# Mutating an antibody Fv against a bacterial ribbon-helix-helix protein

The starting design was an antibody Fv modelled against a helical patch and adjoining loop of a bacterial ribbon-helix-helix domain-containing protein. All structures and outcomes here were predicted by computation, and none was measured.

Target: MDEKVTESATPKKESPCKVIKRSVKIAGHATSVTMERAFWETLERIAAQDGVSVSSQIAAVDGANKGKCSLSAALRVYILMRVR

Starting design: VH: QVQLVQSGGEVKKPGASVKVSCKASGYTFTDHNISWVRQAPGQGLEWMGWIIPDDGKTNYEQKFQGRVTMTTDTSTGTAYMELRSLTSDDTAVYYCARELVLKSGYRINVALDVWGQGTTVTVSS VL: DIQLTQSPDSLAVSLGERATINCKSSQSLLDSFRKKNALAWYQQKPGQPPKLLIYWASTRASGVPDRFSGSGSGTDFTLTISSLQAEDVAVYYCQQYLNAIFTFGGGTKVDIK

Computed backbone of the complex, before any changes:
């Protein structure tokens, strides 16, 4: 299966491992984040549980990461910590 | 000084709609959610829903689904709540309230730390 | 749906004495990730909007006098006013915010005996 990075409309029934690239604004800076669809959907659910926007949650994870990992890796770890 | 100032009281007939405004000042409007809470005369507090000004997402209490619309205008720092198909049971004081944001432990919005003065809506024939 | 039941509905307490207000939740209010209970307390005086007293079950909000304290965990929570003052005559509400869905208790009216 080809992985593609896209900001296209979210078609139904795409594979949970489809790679999706989104542009997010963090503290006034546009930043690109790439994760599999399953991770994006889980992050959206977690953000709703905390009453925050996805972009503000990504900014919080970025701030806590302090440059240790790529932002995408830090987000995957955060999602794992929330669901386990 | 953090402040929420609401629009003035209104008298409505059954079947009408009402739209209450809530002007925020003294903080970054998009950093905090706004909840709407109402209180009928002599009764307790009833949560109606919240809106995230950052992205416009809403969460409405089931009782109000289909009758309420919450919006924001981030350029003026103003939140709005519209309630449609009014009945006498909707007679209440309507509050906007700011959700407290905590940044430790990965950003979360919690309780209601700043409240507007309330807007009295009276529904009578 | 999480339901909150407050008790008593009203109480009268002598000046300087302890007032105790209970709030019981139909489900645990523990945020398992943060290890804190998603429970707040509010004070409402006649003709005024509510005022936040306590959040995370026991954390006092800024500017709230030390005589107000919150305790409890899981499903059972208590607001204590250690030495009731005249200005503490009000209705008190508990509120849960687990998973960003809010529910208020029915309120407890506190009067001076």
């Amino acid at each position: 299966m080809d992985e593609k990075v896209t900001e296209s409309a979210t078609p139904k029934k795409e594979s949970p491992c489809k790679v999706i690239k989104r542009s997010v604004k963090i503290a006034g800076h546009a930043t690109s984040v790439t994760m599999e669809r399953a991770f994006w959907e889980t992050l959206e659910r977690i953000a709703a549980q905390d009453g925050v926007s996805v972009s503000s949650q990504i900014a919080a994870v970025d701030g806590a990461n302090k440059g240790k990992c790529s932002l995408s890796a830090a987000l995957r770890v955060y999602i794992l910590m929330r669901v386990r | 000084q953090v402040q929420l100032v609401q629009s003035g009281g209104e008298v409505k007939k059954p079947g009408a709609s009402v739209k209450v405004s809530c002007k925020a000042s003294g903080y970054t409007f998009t950093d905090h959610n706004i909840s709407w809470v109402r209180q009928a005369p002599g009764q307790g507090l009833e949560w109606m829903g919240w809106i995230i000004p950052d992205d416009g997402k809403t969460n409405y209490e089931q009782k109000f689904q289909g009758r309420v619309t919450m919006t924001t205008d981030t350029s003026t720092g103003t939140a709005y709540m519209e309630l449609r198909s009014l009945t006498s049971d909707d007679t209440a004081v309507y509050y906007c309230a700011r959700e407290l944001v905590l940044k430790s432990g990965y950003r979360i919005n919690v309780a209601l730390d700043v409240w507007g003065q309330g807007t009295t809506v009276t529904v009578s024939s | 749906d999480i339901q909150l039941t407050q008790s008593p509905d009203s109480l009268a307490v002598s000046l300087g004495e302890r007032a105790t207000i209970n709030c019981k939740s139909s489900q645990s209010l523990l945020d398992s990730f943060r290890k804190k209970n998603a429970l707040a307390w509010y004070q409402q005086k006649p003709g005024q909007p509510p005022k936040l007293l306590i959040y995370w079950a026991s954390t006092r909000a800024s500017g709230v006098p030390d005589r107000f304290s919150g305790s409890g965990s899981g499903t059972d929570f208590t607001l204590t006013i250690s030495s009731l003052q005249a200005e503490d005559v009000a209705v008190y509400y508990c509120q849960q915010y687990l998973n960003a869905i809010f529910t208020f208790g029915g309120g407890t009216k506190v009067d001076i005996k």

Numbering runs sequentially along each chain. Heavy-chain CDR-H1 and CDR-H2 met the target's Gly51–Ser53 loop, while CDR-H3 reached from Asp50 to the helical residues around Tyr78. Light-chain CDR-L1 lay against the target's Asp50, Tyr78, Met81 and Arg82, and CDR-L3 bonded to its Gln49. This design was the first baseline.

## Heavy-chain Ile108Arg and light-chain Phe33Val

This mutant scored below the baseline. In CDR-H3, Ile108 had rested on the target's Asp50, whereas arginine formed a backbone hydrogen bond there and touched Gly51 and Val52. In CDR-L1, valine kept Phe33's contact with target Arg82 but lost Tyr78 and Met81. Removing the ring may have cost useful packing, though neither mutation was isolated.

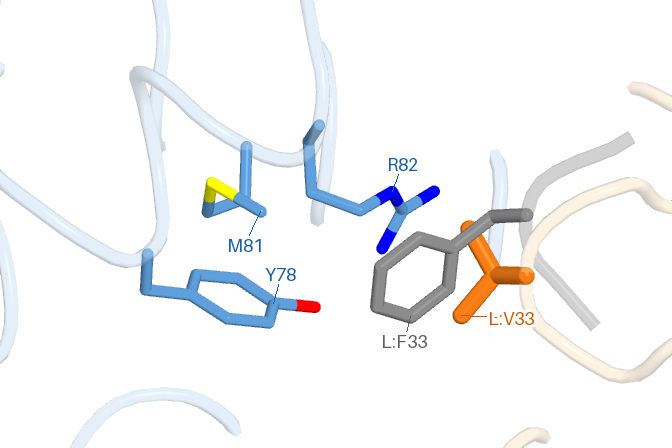
Light-chain Phe33Val beside target Tyr78, Met81 and Arg82, with the old side chain gray, the new one orange and the target blue. Only one of the repeated predictions is pictured each time, with dashes for its possible hydrogen bonds; the text follows the consensus of the predictions, so the two can differ.

## Light-chain Ala100His

Predicted affinity rose with Ala100His in CDR-L3. Histidine kept alanine's backbone hydrogen bond to target Gln49 and added packing against Gly51, while neighboring light-chain Asn99 came against Gln49. Glycine leaves the backbone exposed, which probably suited a flat ring. This mutant became the baseline.

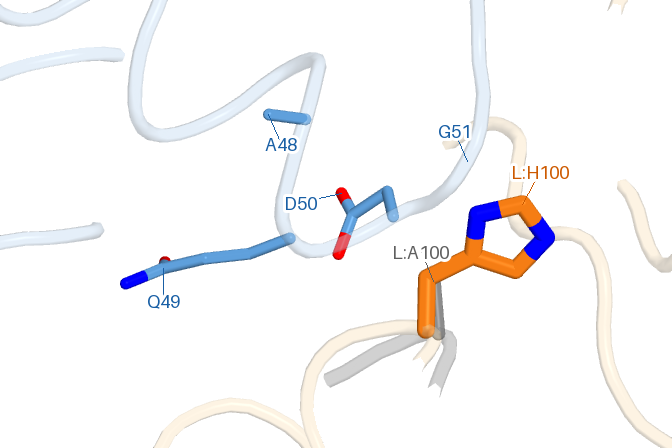
Light-chain Ala100His with target Ala48 through Gly51.

## Light-chain Asn99Phe

Asn99Phe scored about level with the baseline and was not kept. Both side chains leaned on the target's Gln49, so the larger, nonpolar ring found no new partner.

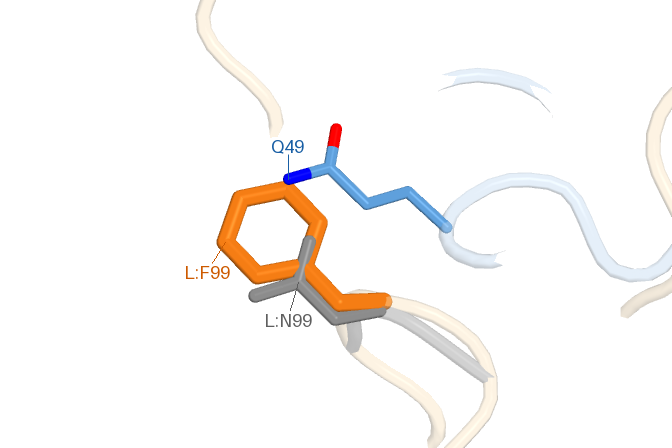
Light-chain Asn99Phe beside target Gln49.

## Heavy-chain Tyr106Thr

Predicted affinity was essentially unchanged by Tyr106Thr, and the baseline stood. The CDR-H3 tyrosine had covered target Ala60, Val61, Ala64 and Tyr78, while threonine reached only Tyr78. That broad contact apparently contributed less than its size suggested.

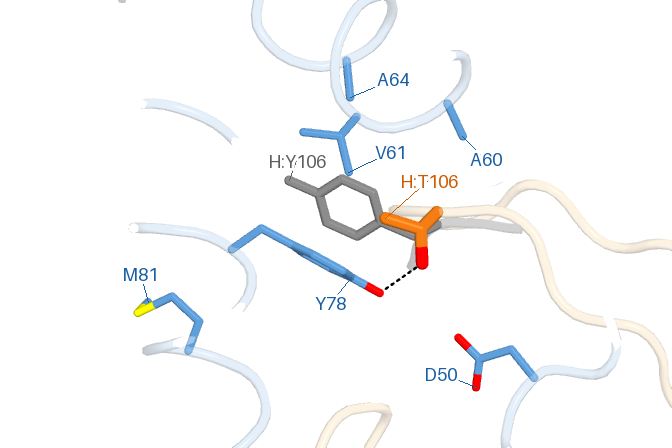
Heavy-chain Tyr106Thr near target Ala60, Val61, Ala64 and Tyr78.

## Heavy-chain Tyr106Arg and light-chain Arg34Leu

This pair was computed to be strongly unfavorable. Arg106 gave up the tyrosine's packing and put a positive charge near target Arg82. In CDR-L1, Leu34 made no stable contact, losing arginine's salt bridge to target Asp50 along with its own proximity to Arg82. Light-chain His100 also lost its bond to Gln49. Since threonine had been tolerated at 106, the charge changes seemed likelier causes than the missing ring.

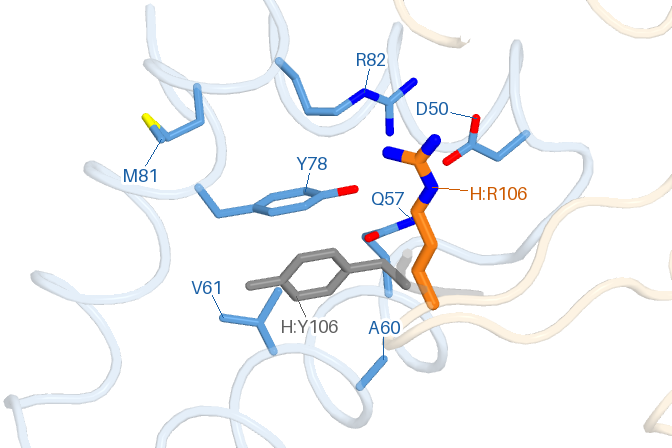
Heavy-chain Tyr106Arg with target residues including Asp50, Tyr78 and Arg82.

## Heavy-chain Asp54Glu

Asp54Glu in CDR-H2 scored much like the baseline and was set aside. The longer acid still hydrogen-bonded to target Ser53 and also reached Ser56. Heavy-chain Ile52 and Asp55 lost their packing on the target loop, perhaps offsetting that gain.

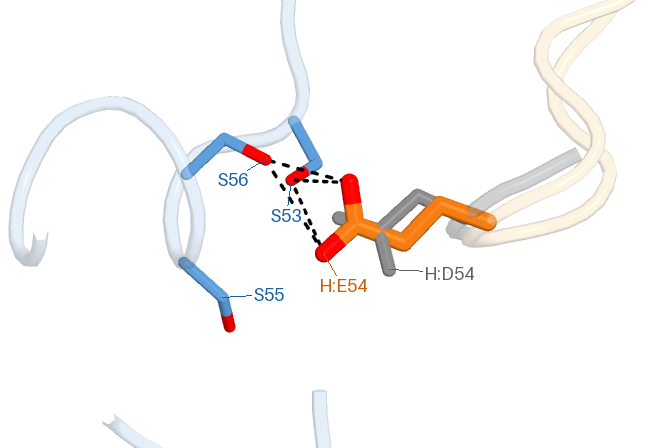
Heavy-chain Asp54Glu beside target Ser53, Ser55 and Ser56.

## Heavy-chain Asp54Lys and light-chain His100Gly

With these mutations, predicted affinity fell. Lys54 bonded to target Ser56 but left Ser53. Gly100 retained the backbone bond to target Gln49, with no ring left to cover Gly51. Either loss could have mattered.

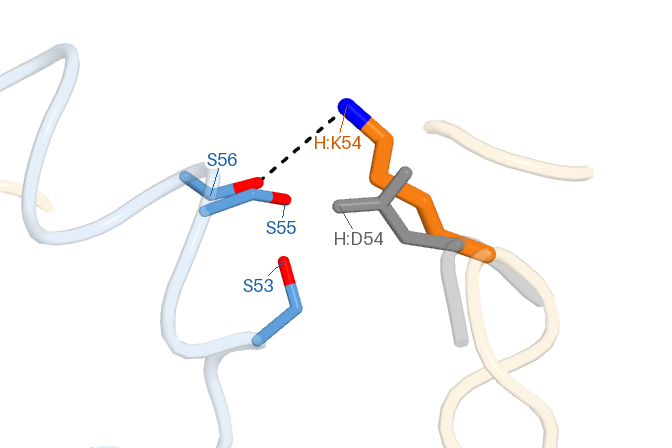
Heavy-chain Asp54Lys beside target Ser53, Ser55 and Ser56.

## Heavy-chain Ile108Thr

Ile108Thr alone scored below the baseline. Threonine still touched target Asp50, and a potentially repulsive approach of light-chain Asp31 to Asp50 disappeared, so the contacts did not explain the drop. Isoleucine's greater nonpolar bulk may simply have fitted better.

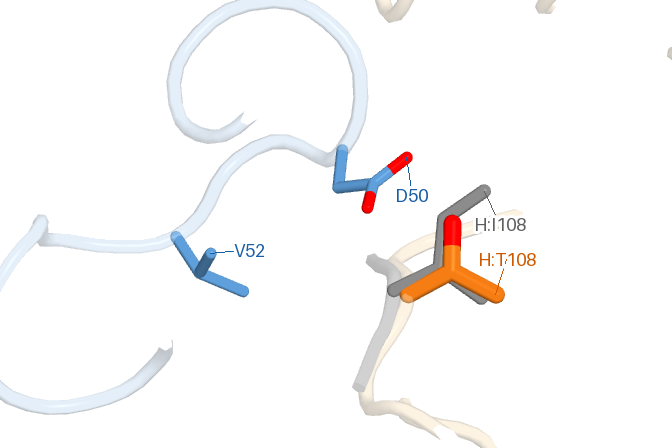
Heavy-chain Ile108Thr near target Asp50 and Val52.

## Heavy-chain Ile52Val and Ile108Thr

The double mutant scored far below the baseline. Thr108 again touched target Asp50, while in CDR-H2 the shorter Val52 only grazed the target's Gly51 and Ser53, where isoleucine had sat against Gly51. The drop exceeded that of Ile108Thr alone, suggesting that the reach of Ile52 mattered, at least in this combination.

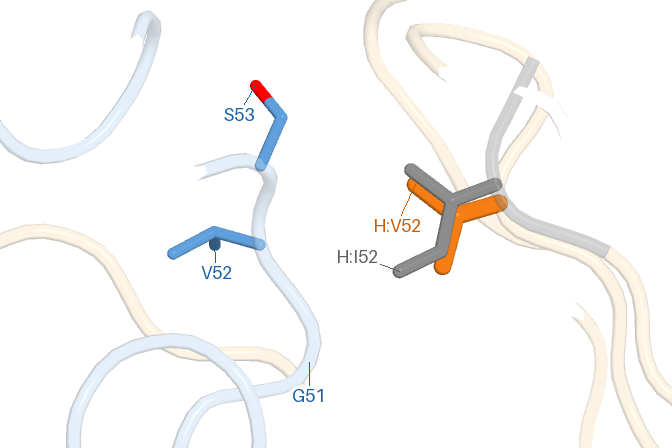
Heavy-chain Ile52Val beside target Gly51, Val52 and Ser53.

## Heavy-chain Asn109His

Asn109His in CDR-H3 was computed to be neutral and was not adopted. Like asparagine, histidine bonded backbone to backbone with target Asp50 and hydrogen-bonded to the backbone of Gly51.

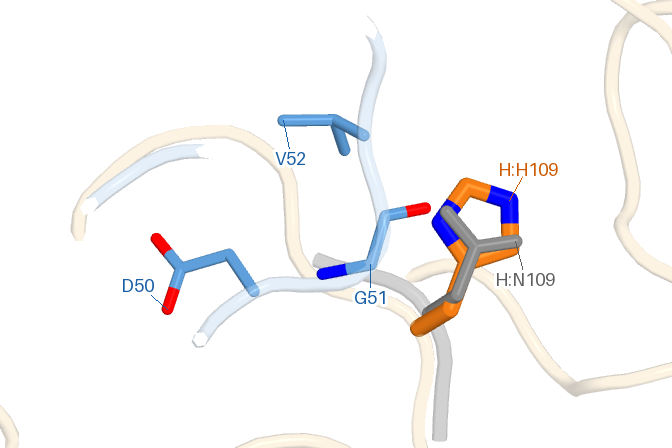
Heavy-chain Asn109His near target Asp50, Gly51 and Val52.

## Heavy-chain Asn109Ala and light-chain Phe33Tyr

Together these scored above the baseline. Ala109 preserved the backbone bond to target Asp50 and replaced the hydrogen bond to Gly51 with packing. Tyr33 kept an aromatic ring against target Tyr78, Met81 and Arg82, and heavy-chain Arg107 shifted from target Val52 to Ala60. A snugger fit was plausible, but neither mutation could be credited alone. Both joined His100 in the new baseline.

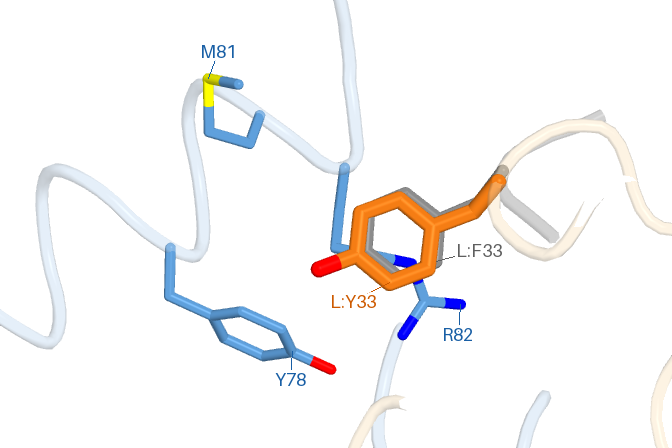
Light-chain Phe33Tyr against target Tyr78, Met81 and Arg82.

## Heavy-chain Arg107Leu and Ile108Tyr

This CDR-H3 pair lowered predicted affinity. Leu107 still lay against target Ser56 and Ala60 but could not make arginine's hydrogen bond to Ser56, although heavy-chain Asp54 gained one there. Tyr108 stayed on target Asp50. The lost arginine bond or the bulkier ring could have been responsible.

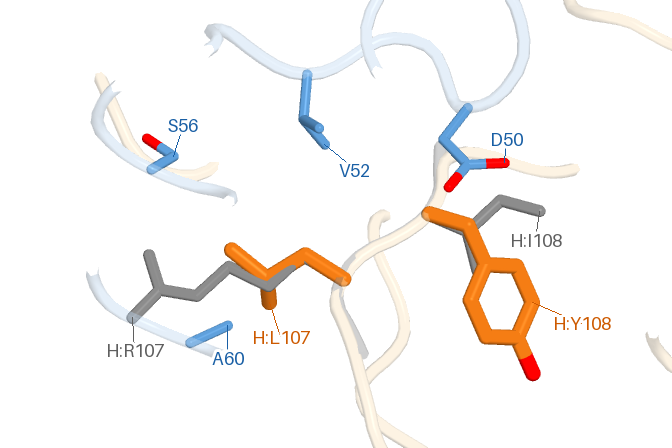
Heavy-chain Arg107Leu and Ile108Tyr with target Asp50, Val52, Ser56 and Ala60.

## Heavy-chain Ile108Val and Ala109Pro

Predicted affinity fell sharply for this mutant. Val108 no longer held target Asp50. Pro109 touched Asp50 but lost both the backbone bond to it and the packing on Gly51. Proline has no backbone NH to donate and restricts loop shape, which probably compounded the shortening at 108.

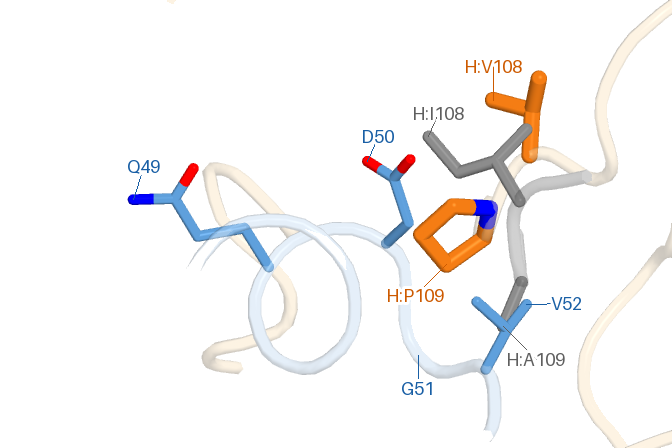
Heavy-chain Ile108Val and Ala109Pro beside target Gln49 through Val52.

## Light-chain His100Ala

Reverting His100 to alanine was computed to be unfavorable. The backbone bond to target Gln49 survived, but the contact with Gly51 vanished. This mirrored Ala100His and supported the inference that the ring's packing was useful.

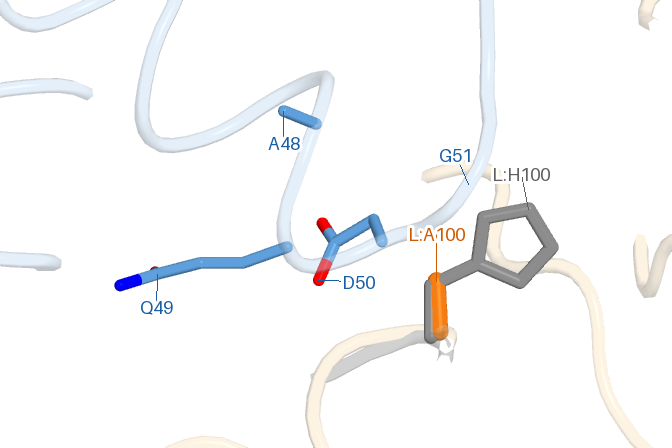
Light-chain His100Ala with target Ala48 through Gly51.

## Heavy-chain Ile108Ser and light-chain His100Ala

This combination scored far below the baseline. It removed side chains that had rested on target Asp50 and Gly51, but the complex could not be modelled reliably, so the new contacts were unknown. The fall exceeded that of His100Ala alone, implicating serine as an added cost.

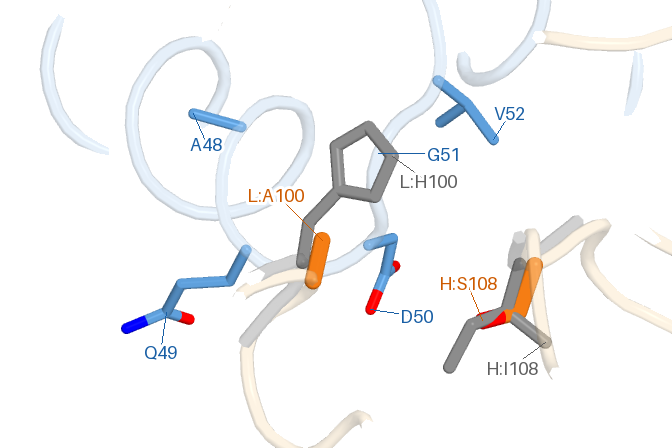
Heavy-chain Ile108Ser and light-chain His100Ala with target Ala48 through Val52.

## Heavy-chain Val101Ser and light-chain Arg34Ala

These mutations were computed to be highly unfavorable. Val101 in CDR-H3 had only brushed target Val52, whereas Arg34 had formed the salt bridge to Asp50, and neither replacement kept a stable contact. Both mutants lacking Arg34 had now dropped steeply, pointing to the salt bridge, although each carried another mutation.

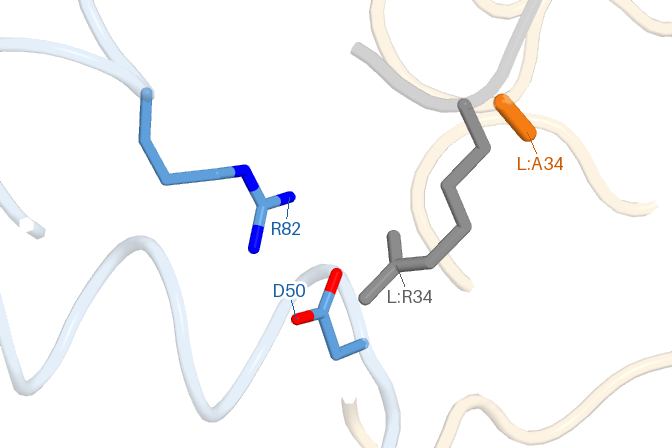
Light-chain Arg34Ala near target Asp50 and Arg82.

## Heavy-chain Tyr106Asp and light-chain Asn99Trp

Predicted affinity held roughly steady, so the baseline stayed. Asp106 left target Ala60, Val61 and Ala64, touched Gln57, hydrogen-bonded to Tyr78 and formed a salt bridge with Arg82, but sat near the like-charged Asp50. Trp99 lay against target Gln49, which asparagine had only skimmed in this baseline. Gains and losses may have cancelled.

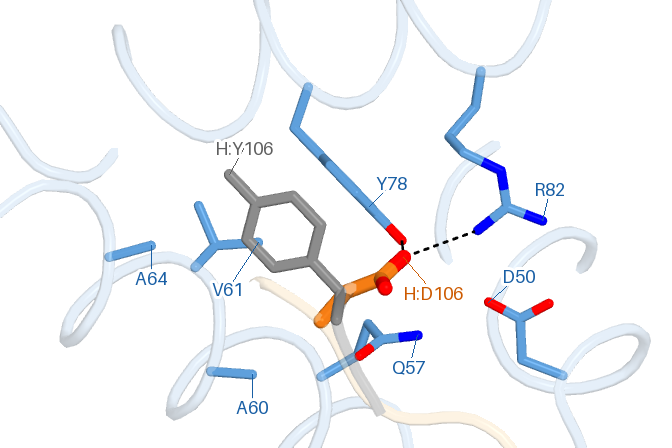
Heavy-chain Tyr106Asp with target residues including Asp50, Gln57, Tyr78 and Arg82.

## The best design

The best design carried heavy-chain Asn109Ala with light-chain Phe33Tyr and Ala100His. It scored above the starting design, and its interface was predicted with confidence.

Final design: VH: QVQLVQSGGEVKKPGASVKVSCKASGYTFTDHNISWVRQAPGQGLEWMGWIIPDDGKTNYEQKFQGRVTMTTDTSTGTAYMELRSLTSDDTAVYYCARELVLKSGYRIAVALDVWGQGTTVTVSS VL: DIQLTQSPDSLAVSLGERATINCKSSQSLLDSYRKKNALAWYQQKPGQPPKLLIYWASTRASGVPDRFSGSGSGTDFTLTISSLQAEDVAVYYCQQYLNHIFTFGGGTKVDIK

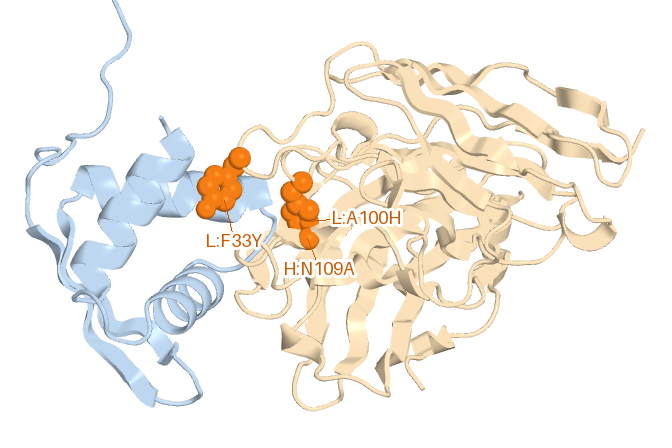
The whole final complex, with the target pale blue, the binder pale orange and the side chains that differ from the start as orange spheres.

## What this target wants from a binder

The predictions favored a close fit around the target's Gln49–Ser53 stretch. Light-chain His100 had the clearest support, bonding to the Gln49 backbone while covering Gly51. Target Asp50 appeared best served by a positive partner at light-chain 34, isoleucine at heavy-chain 108 and a backbone free to hydrogen-bond at heavy-chain 109, where alanine sufficed.

With less certainty, since the evidence came from paired mutations, the predictions also favored an aromatic ring at light-chain 33 against target Tyr78, Met81 and Arg82. The same caution applied to heavy-chain Ile52 on the target loop and Arg107 at target Ser56. Either acid served at heavy-chain 54, facing target Ser53, while heavy-chain 106 and light-chain 99 tolerated varied side chains without predicted gain.

The changes to avoid, by these predictions, were shrinking light-chain His100 or replacing heavy-chain Ile108. Removing light-chain Arg34, placing proline at heavy-chain 109 and putting arginine at heavy-chain 106 near target Arg82 all appeared in mutants whose predicted affinity fell steeply.